User: The target is the archaeal small ribosomal subunit protein eS6: MAQFKLVISDTKGRTISQELKDRAAQPLVGSRIGSIIDASIIGVAGGKLKITGGSDKSGTPMRGDVHGGVKKYVLLSTGVGNRSEARMRKLVRGNMVTEEIYQLNCMLIEGTLPQKQQATEAAAAPETITAAESAKKKK

The starting design is an 84-residue minibinder: SPPSEAEREDARYDAEYIMEMLEEMREEGVDPRKVDEYMREVRALRAAADREPREAMRRLFRVSDAVVALMEEFDAEEAARRHQ

This is the structural model for those sequences.
Amino acid sequence: MAQFKLVISDTKGRTISQELKDRAAQPLVGSRIGSIIDASIIGVAGGKLKITGGSDKSGTPMRGDVHGGVKKYVLLSTGVGNRSEARMRKLVRGNMVTEEIYQLNCMLIEGTLPQKQQATEAAAAPETITAAESAKKKK
Amino acid sequence: SPPSEAEREDARYDAEYIMEMLEEMREEGVDPRKVDEYMREVRALRAAADREPREAMRRLFRVSDAVVALMEEFDAEEAARRHQ
């Protein structure tokens, strides 16, 4: 089942984070860095999100210029201090959003971010813990 | 919806990449039984990529994670031996 932590920025520099699970996350599966998704998945009716990056559950970063969704070693041909293709390989993930992804970075290109993420301050993150504890008993 | 040629190309590309990584691992002496098992699986997924590229790609995601974990395990053991 897909579960993503979205880190969403707007053009004004504001940033929120929001978790999507299962059915709410499904519209993101199969998209790529650069894809534009209906922002209704985060509660912004009529808005548009652009996927700008992300990382998988092991912390491996996604690269927009690397196709596919598997982990790959890429050569560091330019970067801080690197001038040789044989110098170093870096582990990255391809540009496709898959169930192995943990965090997605998005930009809200149309619409307005909620003033604060709609998750309540007190309990939004641990809601799954409460549900898991009662799942065995399940009302 | 039918798969696109881009999706097929992505699946083939990813499968071939993993196959190249497995060949390097075999040459370095990484667990040959597991390397051969992964190679067989990836070759099957490459063959499936034309007809079912999304499913092949999903399975390649899992195989990729396992192959990288195997290589990282090997690297850690090498580092430990160097401290001996």
């Amino acid at each position: 089942m897909a579960q993503f932590k979205l880190v969403i920025s707007d053009t004004k520099g504001r940033t929120i984070s929001q978790e999507l699970k299962d059915r709410a996350a499904q519209p993101l599966v199969g998209s790529r860095i650069g894809s534009i998704i209906d922002a209704s998945i985060i509660g912004v009716a009529g808005g548009k999100l652009k996927i700008t990056g992300g990382s998988d559950k092991s912390g491996t970063p996604m690269r927009g210029d690397v196709h596919g969704g598997v982990k790959k070693y890429v050569l560091l041909s330019t970067g801080v201090g690197n001038r040789s293709e044989a110098r170093m390989r870096k582990l990255v993930r391809g540009n496709m959003v898959t169930e192995e992804i943990y965090q997605l970075n998005c930009m809200l290109i149309e619409g307005t971010l909620p003033q604060k993420q709609q998750a309540t301050e007190a309990a939004a993150a641990p809601e799954t813990i409460t549900a898991a504890e009662s799942a065995k008993k399940k009302k | 919806s039918p798969p696109s040629e881009a999706e097929r190309e992505d699946a083939r590309y990813d499968a071939e990449y993993i196959m190249e990584m497995l060949e390097e691992m075999r040459e370095e002496g990484v667990d040959p039984r597991k390397v051969d098992e992964y190679m067989r699986e990836v070759r099957a997924l490459r063959a499936a990529a034309d007809r079912e590229p999304r499913e092949a790609m999903r399975r390649l995601f899992r195989v990729s994670d396992a192959v990288v974990a195997l290589m990282e395990e090997f690297d850690a053991e090498e580092a430990a031996r160097r401290h001996q």

Where do they meet?

Reply: Binder helices 1 and 3 face the target's His67 to Tyr73 stretch, a loop running into a strand. Around it lie target Arg32, Arg89, Leu91, Arg93 and the Met96 to Glu100 loop. All structures and binding outcomes here are computed, not measured.

User: What does Tyr17Ser do in binder helix 1?

Reply: Tyr17 rests against target Lys72 and hydrogen-bonds to the target backbone at Tyr73. The mutation is predicted to be neutral, so the starting design stays. Serine only grazes Lys72, and binder Asp14 loses its salt bridge to that lysine. New contacts from binder Met21 and Met71 may compensate.

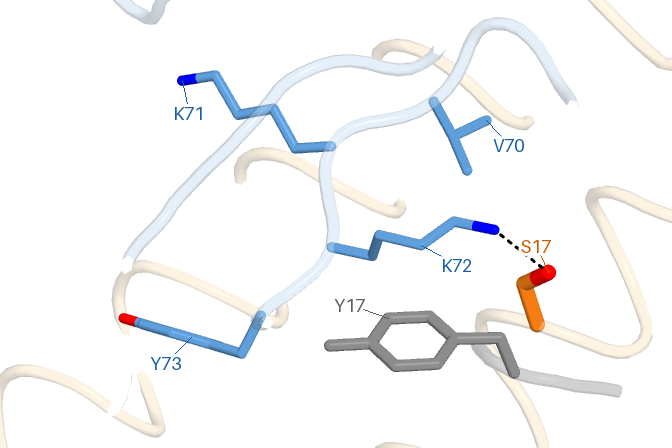
Tyr17Ser is shown with the old side chain in gray, the new one in orange and target Val70 to Tyr73 in blue. Dashes in these pictures mark polar contacts in a single prediction; the text follows the consensus of the predictions, so the two can differ.

User: And Tyr17Thr?

Reply: This replaces the same tyrosine beside target Lys72 and Tyr73. It is predicted to improve binding and is carried forward. Threonine contacts target Val70 and Lys72, while binder Met71 reaches target Tyr73 and binder Asp75 pairs with target Arg89. The Asp14 salt bridge is lost again. Threonine's extra methyl group probably supplies packing that serine cannot.

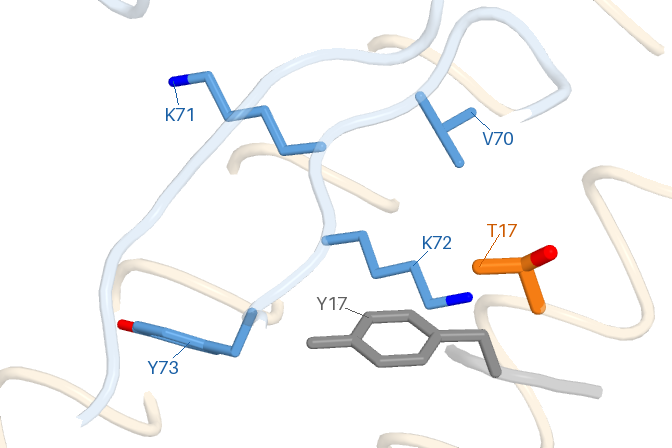
Tyr17Thr appears beside target Val70 to Tyr73.

User: What about Asp65Trp, in helix 3?

Reply: Asp65 forms a salt bridge with target Lys71, close to the like charge of target Glu100. The design scores far below the best design so far and is dropped. The model cannot place the binder with confidence, so the cause is uncertain, though lost charge and added bulk are plausible.

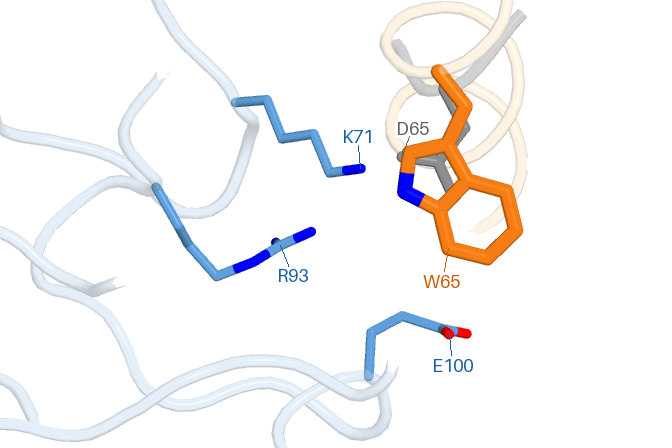
Asp65Trp is drawn with target Lys71, Arg93 and Glu100.

User: How does Met21Gln fare?

Reply: Met21, in helix 1, lies against target Tyr73. The predicted effect is strongly positive, and the mutation is kept. Glutamine touches the same tyrosine, so the contacts don't explain the gain. An amide may simply suit this position better than a greasy side chain.

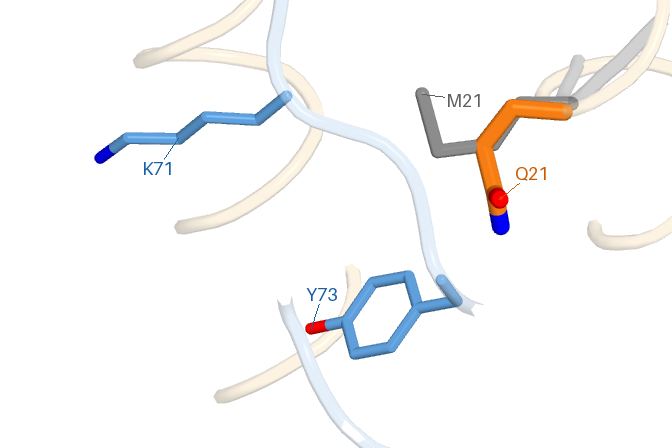
Met21Gln is shown near target Lys71 and Tyr73.

User: What happens with Phe61His?

Reply: Phe61, in helix 3, touches target Gly69, Val70, Thr98 and Glu100. Histidine is predicted to impair binding and is not kept. It retains only Thr98 and Glu100, and binder Ile18 also leaves target Val70. The smaller, more polar ring seems to give up packing without adding hydrogen bonds.

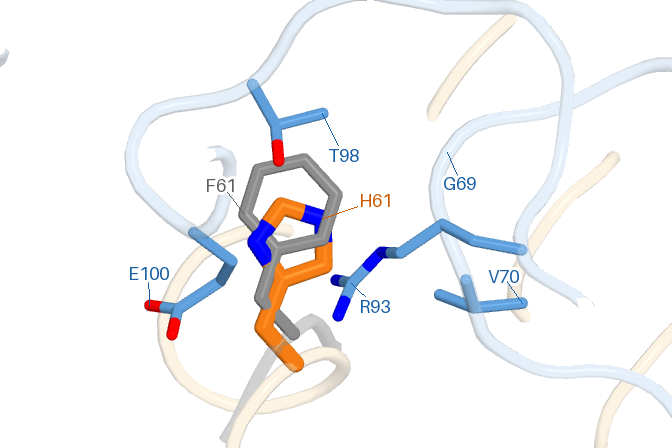
Phe61His appears among target Gly69, Val70, Thr98 and Glu100.

User: And Asp14Gly, in helix 1?

Reply: Asp14 sits against target Gly68 and Val70 and hydrogen-bonds to the backbone of target Gly69. By the model, this design is much less likely to bind, so aspartate stays. Glycine only brushes Val70, despite new contacts farther along the binder. The likely costs are the lost grip on the loop and a more flexible helix.

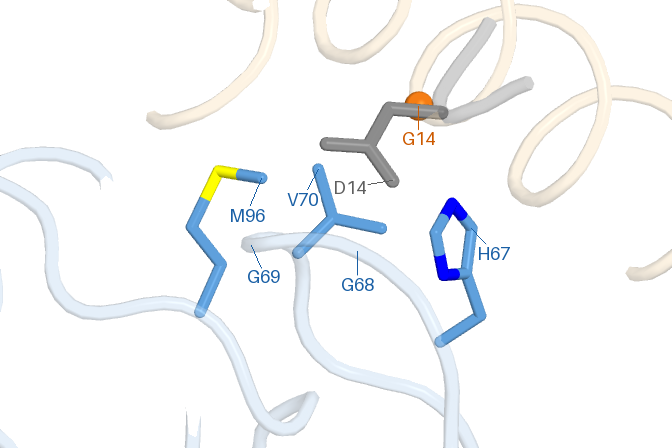
Asp14Gly is drawn with target His67 to Val70 and Met96.

User: What does Asp65Glu do?

Reply: In the best design so far, Asp65 pairs with target Lys71 and Arg93. The mutation is predicted to be strongly deleterious and is discarded. Glutamate keeps the Lys71 salt bridge, loses Arg93 and remains near negative target Glu100. Its extra methylene probably misplaces the charge for reaching both partners.

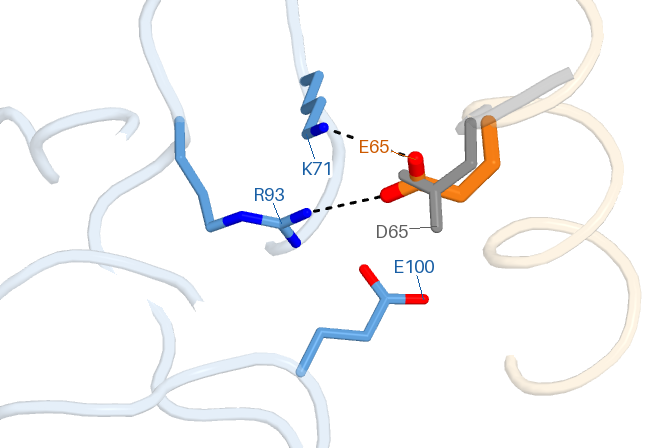
Asp65Glu is shown with target Lys71, Arg93 and Glu100.

User: How about Ile18Glu?

Reply: Ile18, in helix 1, makes a hydrophobic contact with target Val70. The predicted effect is strongly negative, and isoleucine stays. Glutamate hardly reaches target Val70 and Lys71, while binder Gln21 trades its packing against target Tyr73 for other contacts, including backbone hydrogen bonds. A charge beside nonpolar valine is probably costly.

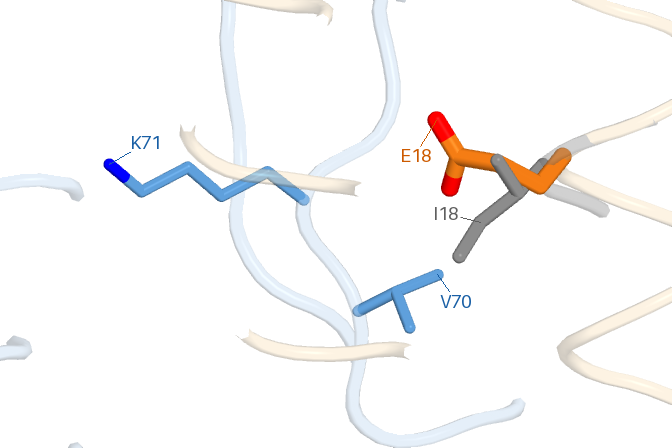
Ile18Glu appears beside target Val70 and Lys71.

User: What is predicted for Phe61Ser?

Reply: The phenylalanine spans target Gly69, Val70, Thr98 and Glu100. Serine scores above the best design so far and is carried forward. It still touches Thr98 and forms hydrogen bonds with target Arg93, Thr98 and Glu100, including a backbone bond with Arg93. Binder Asp10 also gains a hydrogen bond to target His67, and binder Arg58 settles against target Glu99. A small hydroxyl apparently engages these polar groups as neither ring does.

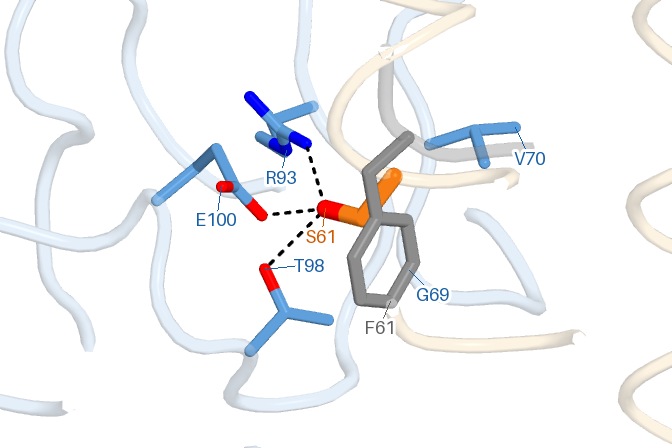
Phe61Ser is drawn among target Val70, Arg93, Thr98 and Glu100.

User: And Tyr13Glu?

Reply: Tyr13, in helix 1, leans on target His67. The mutation is predicted to impair binding greatly and is dropped. Glutamate touches target His67 and Gly68 and pairs with target Arg32. However, binder Asp10, Gln21 and Arg58 lose contacts with target His67, Tyr73 and Glu99, respectively. New ion pairs may not repay the loss of the ring and this wider rearrangement.

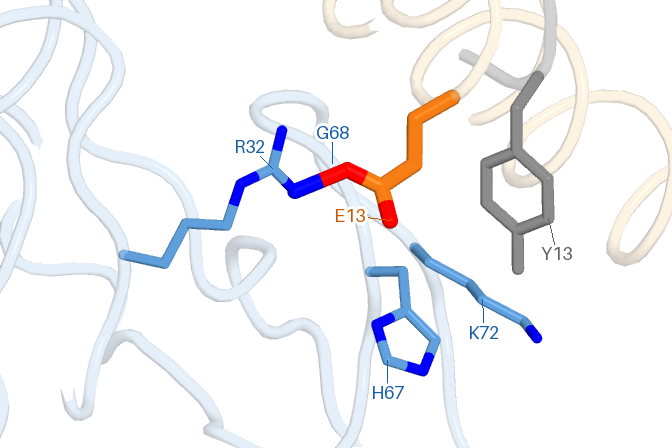
Tyr13Glu is shown with target Arg32, His67, Gly68 and Lys72.

User: What does Asp65Glu do now that the binder has Ser61?

Reply: Asp65 still bridges target Lys71 and Arg93, near target Asp56 and Glu100. The design scores far below the best design so far, so aspartate remains. Glutamate again holds only the Lys71 bridge, and binder Ser61 loses its backbone bond with Arg93 and its hydrogen bond to target Thr98. Length seems to matter in both settings.

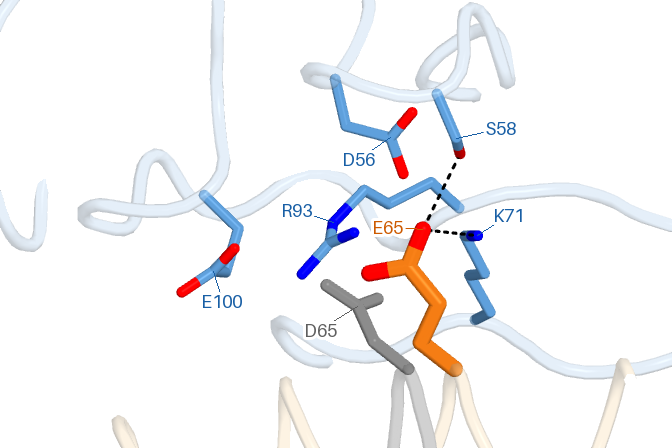
Asp65Glu appears with target Asp56, Lys71, Arg93 and Glu100.

User: What about Glu72Met?

Reply: Binder Glu72, in helix 3, only skims target Tyr73 and Leu91. The predicted effect is large and negative, and the mutation is not kept. Methionine finds no lasting target contact, and binder Thr17 and Ile18 both leave target Val70. The old contacts explain little, so the effect may be an indirect shift in how the binder sits.

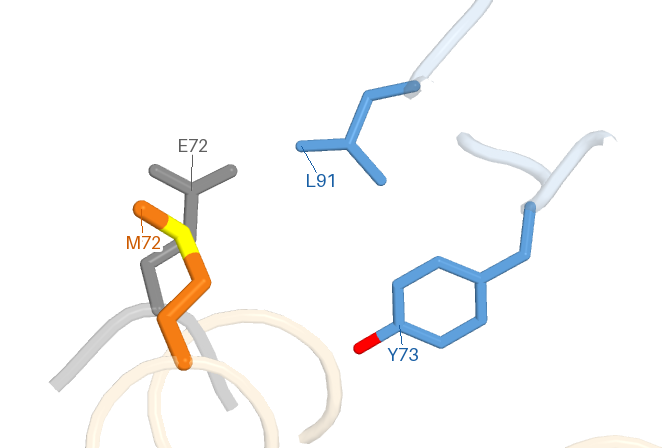
Glu72Met is drawn near target Tyr73 and Leu91.

User: How does Asp14Trp fare?

Reply: Asp14 fits against the target's Gly68 to Val70 loop and bonds to its backbone. Tryptophan makes the design far less likely to bind, by the model, and is discarded. No reliable arrangement of the complex emerges. Taken with glycine, this suggests a need for a compact hydrogen-bond acceptor.

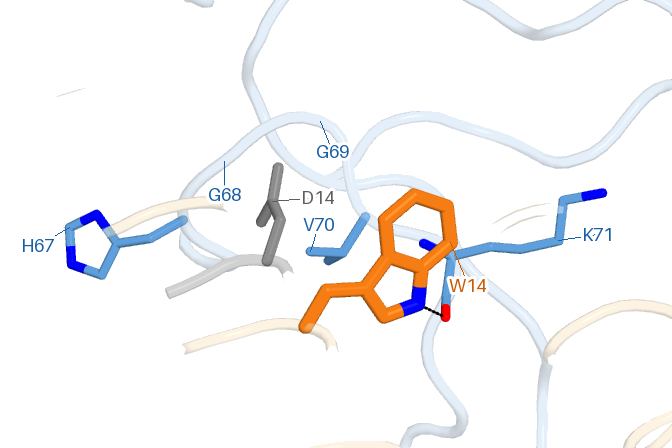
Asp14Trp is shown beside target His67 to Lys71.

User: And Arg62Thr?

Reply: Arg62, in helix 3, has only a glancing contact with target Glu100. Threonine is predicted to be highly deleterious, so arginine stays. The new residue makes no stable target contact, and neighboring binder Ser61 loses part of its hydrogen bonding. Arginine may offset nearby negative charge, or beta-branched threonine may disturb the helix here.

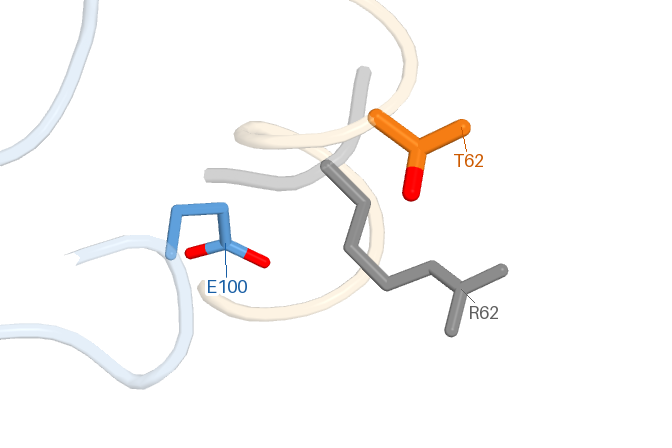
Arg62Thr appears with target Glu100.

User: What happens with Ile18Val?

Reply: Ile18 touches target Val70. The design scores about level with the best design so far, which stays unchanged. Valine keeps that contact, suggesting that a slightly smaller hydrophobic side chain suffices where glutamate does not.

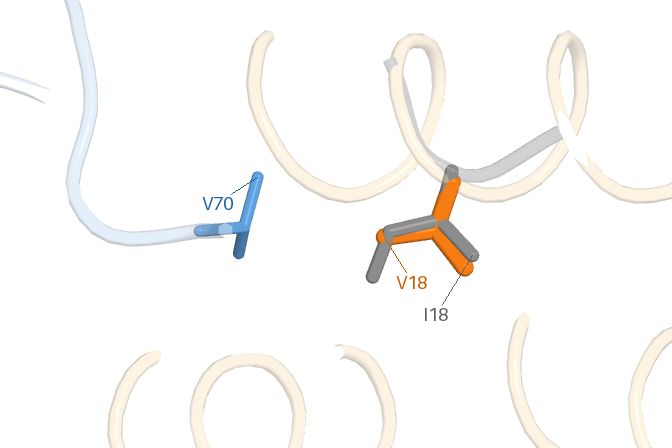
Ile18Val is drawn beside target Val70.

User: What about Ser61Tyr?

Reply: Ser61 hydrogen-bonds to target Arg93, Thr98 and Glu100. Tyrosine is predicted to impair binding severely and is dropped. It rests against Thr98 and Glu100 but makes none of those bonds. Its hydroxyl, at the end of a large ring, probably sits too far out to replace serine's.

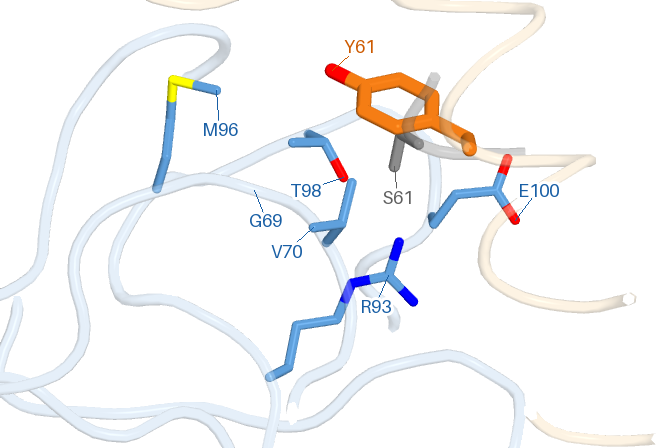
Ser61Tyr is shown among target Arg93, Met96, Thr98 and Glu100.

User: Which design is best overall?

Reply: The one carrying Tyr17Thr + Met21Gln + Phe61Ser scores far above the start, with a confidently predicted interface. Its sequence is: SPPSEAEREDARYDAETIMEQLEEMREEGVDPRKVDEYMREVRALRAAADREPREAMRRLSRVSDAVVALMEEFDAEEAARRHQ

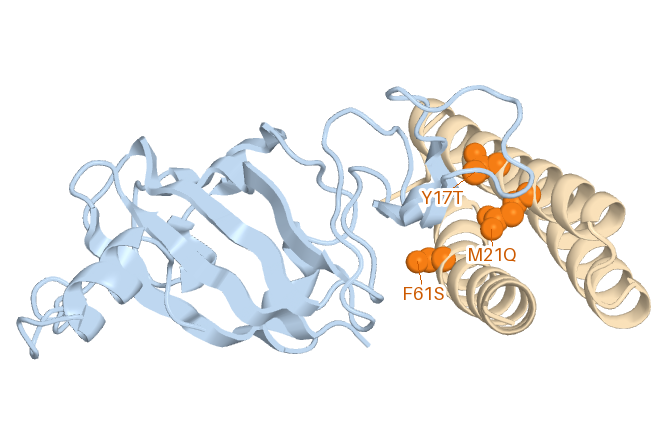
The final complex shows the target in pale blue, the binder in pale orange and the side chains of Tyr17Thr + Met21Gln + Phe61Ser as orange spheres.

User: What does this target want from a binder?

Reply: On binder helix 1, the predictions favor an aromatic Tyr13 against target His67 and a compact Asp14 bonding to the target's Gly69 backbone. They also favor Thr17 and a hydrophobic Ile18 or Val18 against target Val70, and Gln21 beside target Tyr73.

On helix 3, they favor a small, hydrogen-bonding Ser61 among target Arg93, Thr98 and Glu100, and a short, acidic Asp65 bridging target Lys71 and Arg93. Binder Arg62 and Glu72 appear worth keeping despite their faint contacts. Binder Asp10 and Arg58 add salt bridges, and Met57, Ser64 and Val68 add packing, but these positions are untested.

The predictions disfavor glycine or tryptophan at binder position 14, glutamate at 13 or 18, rings at 61, and longer side chains at 65, even with the same charge.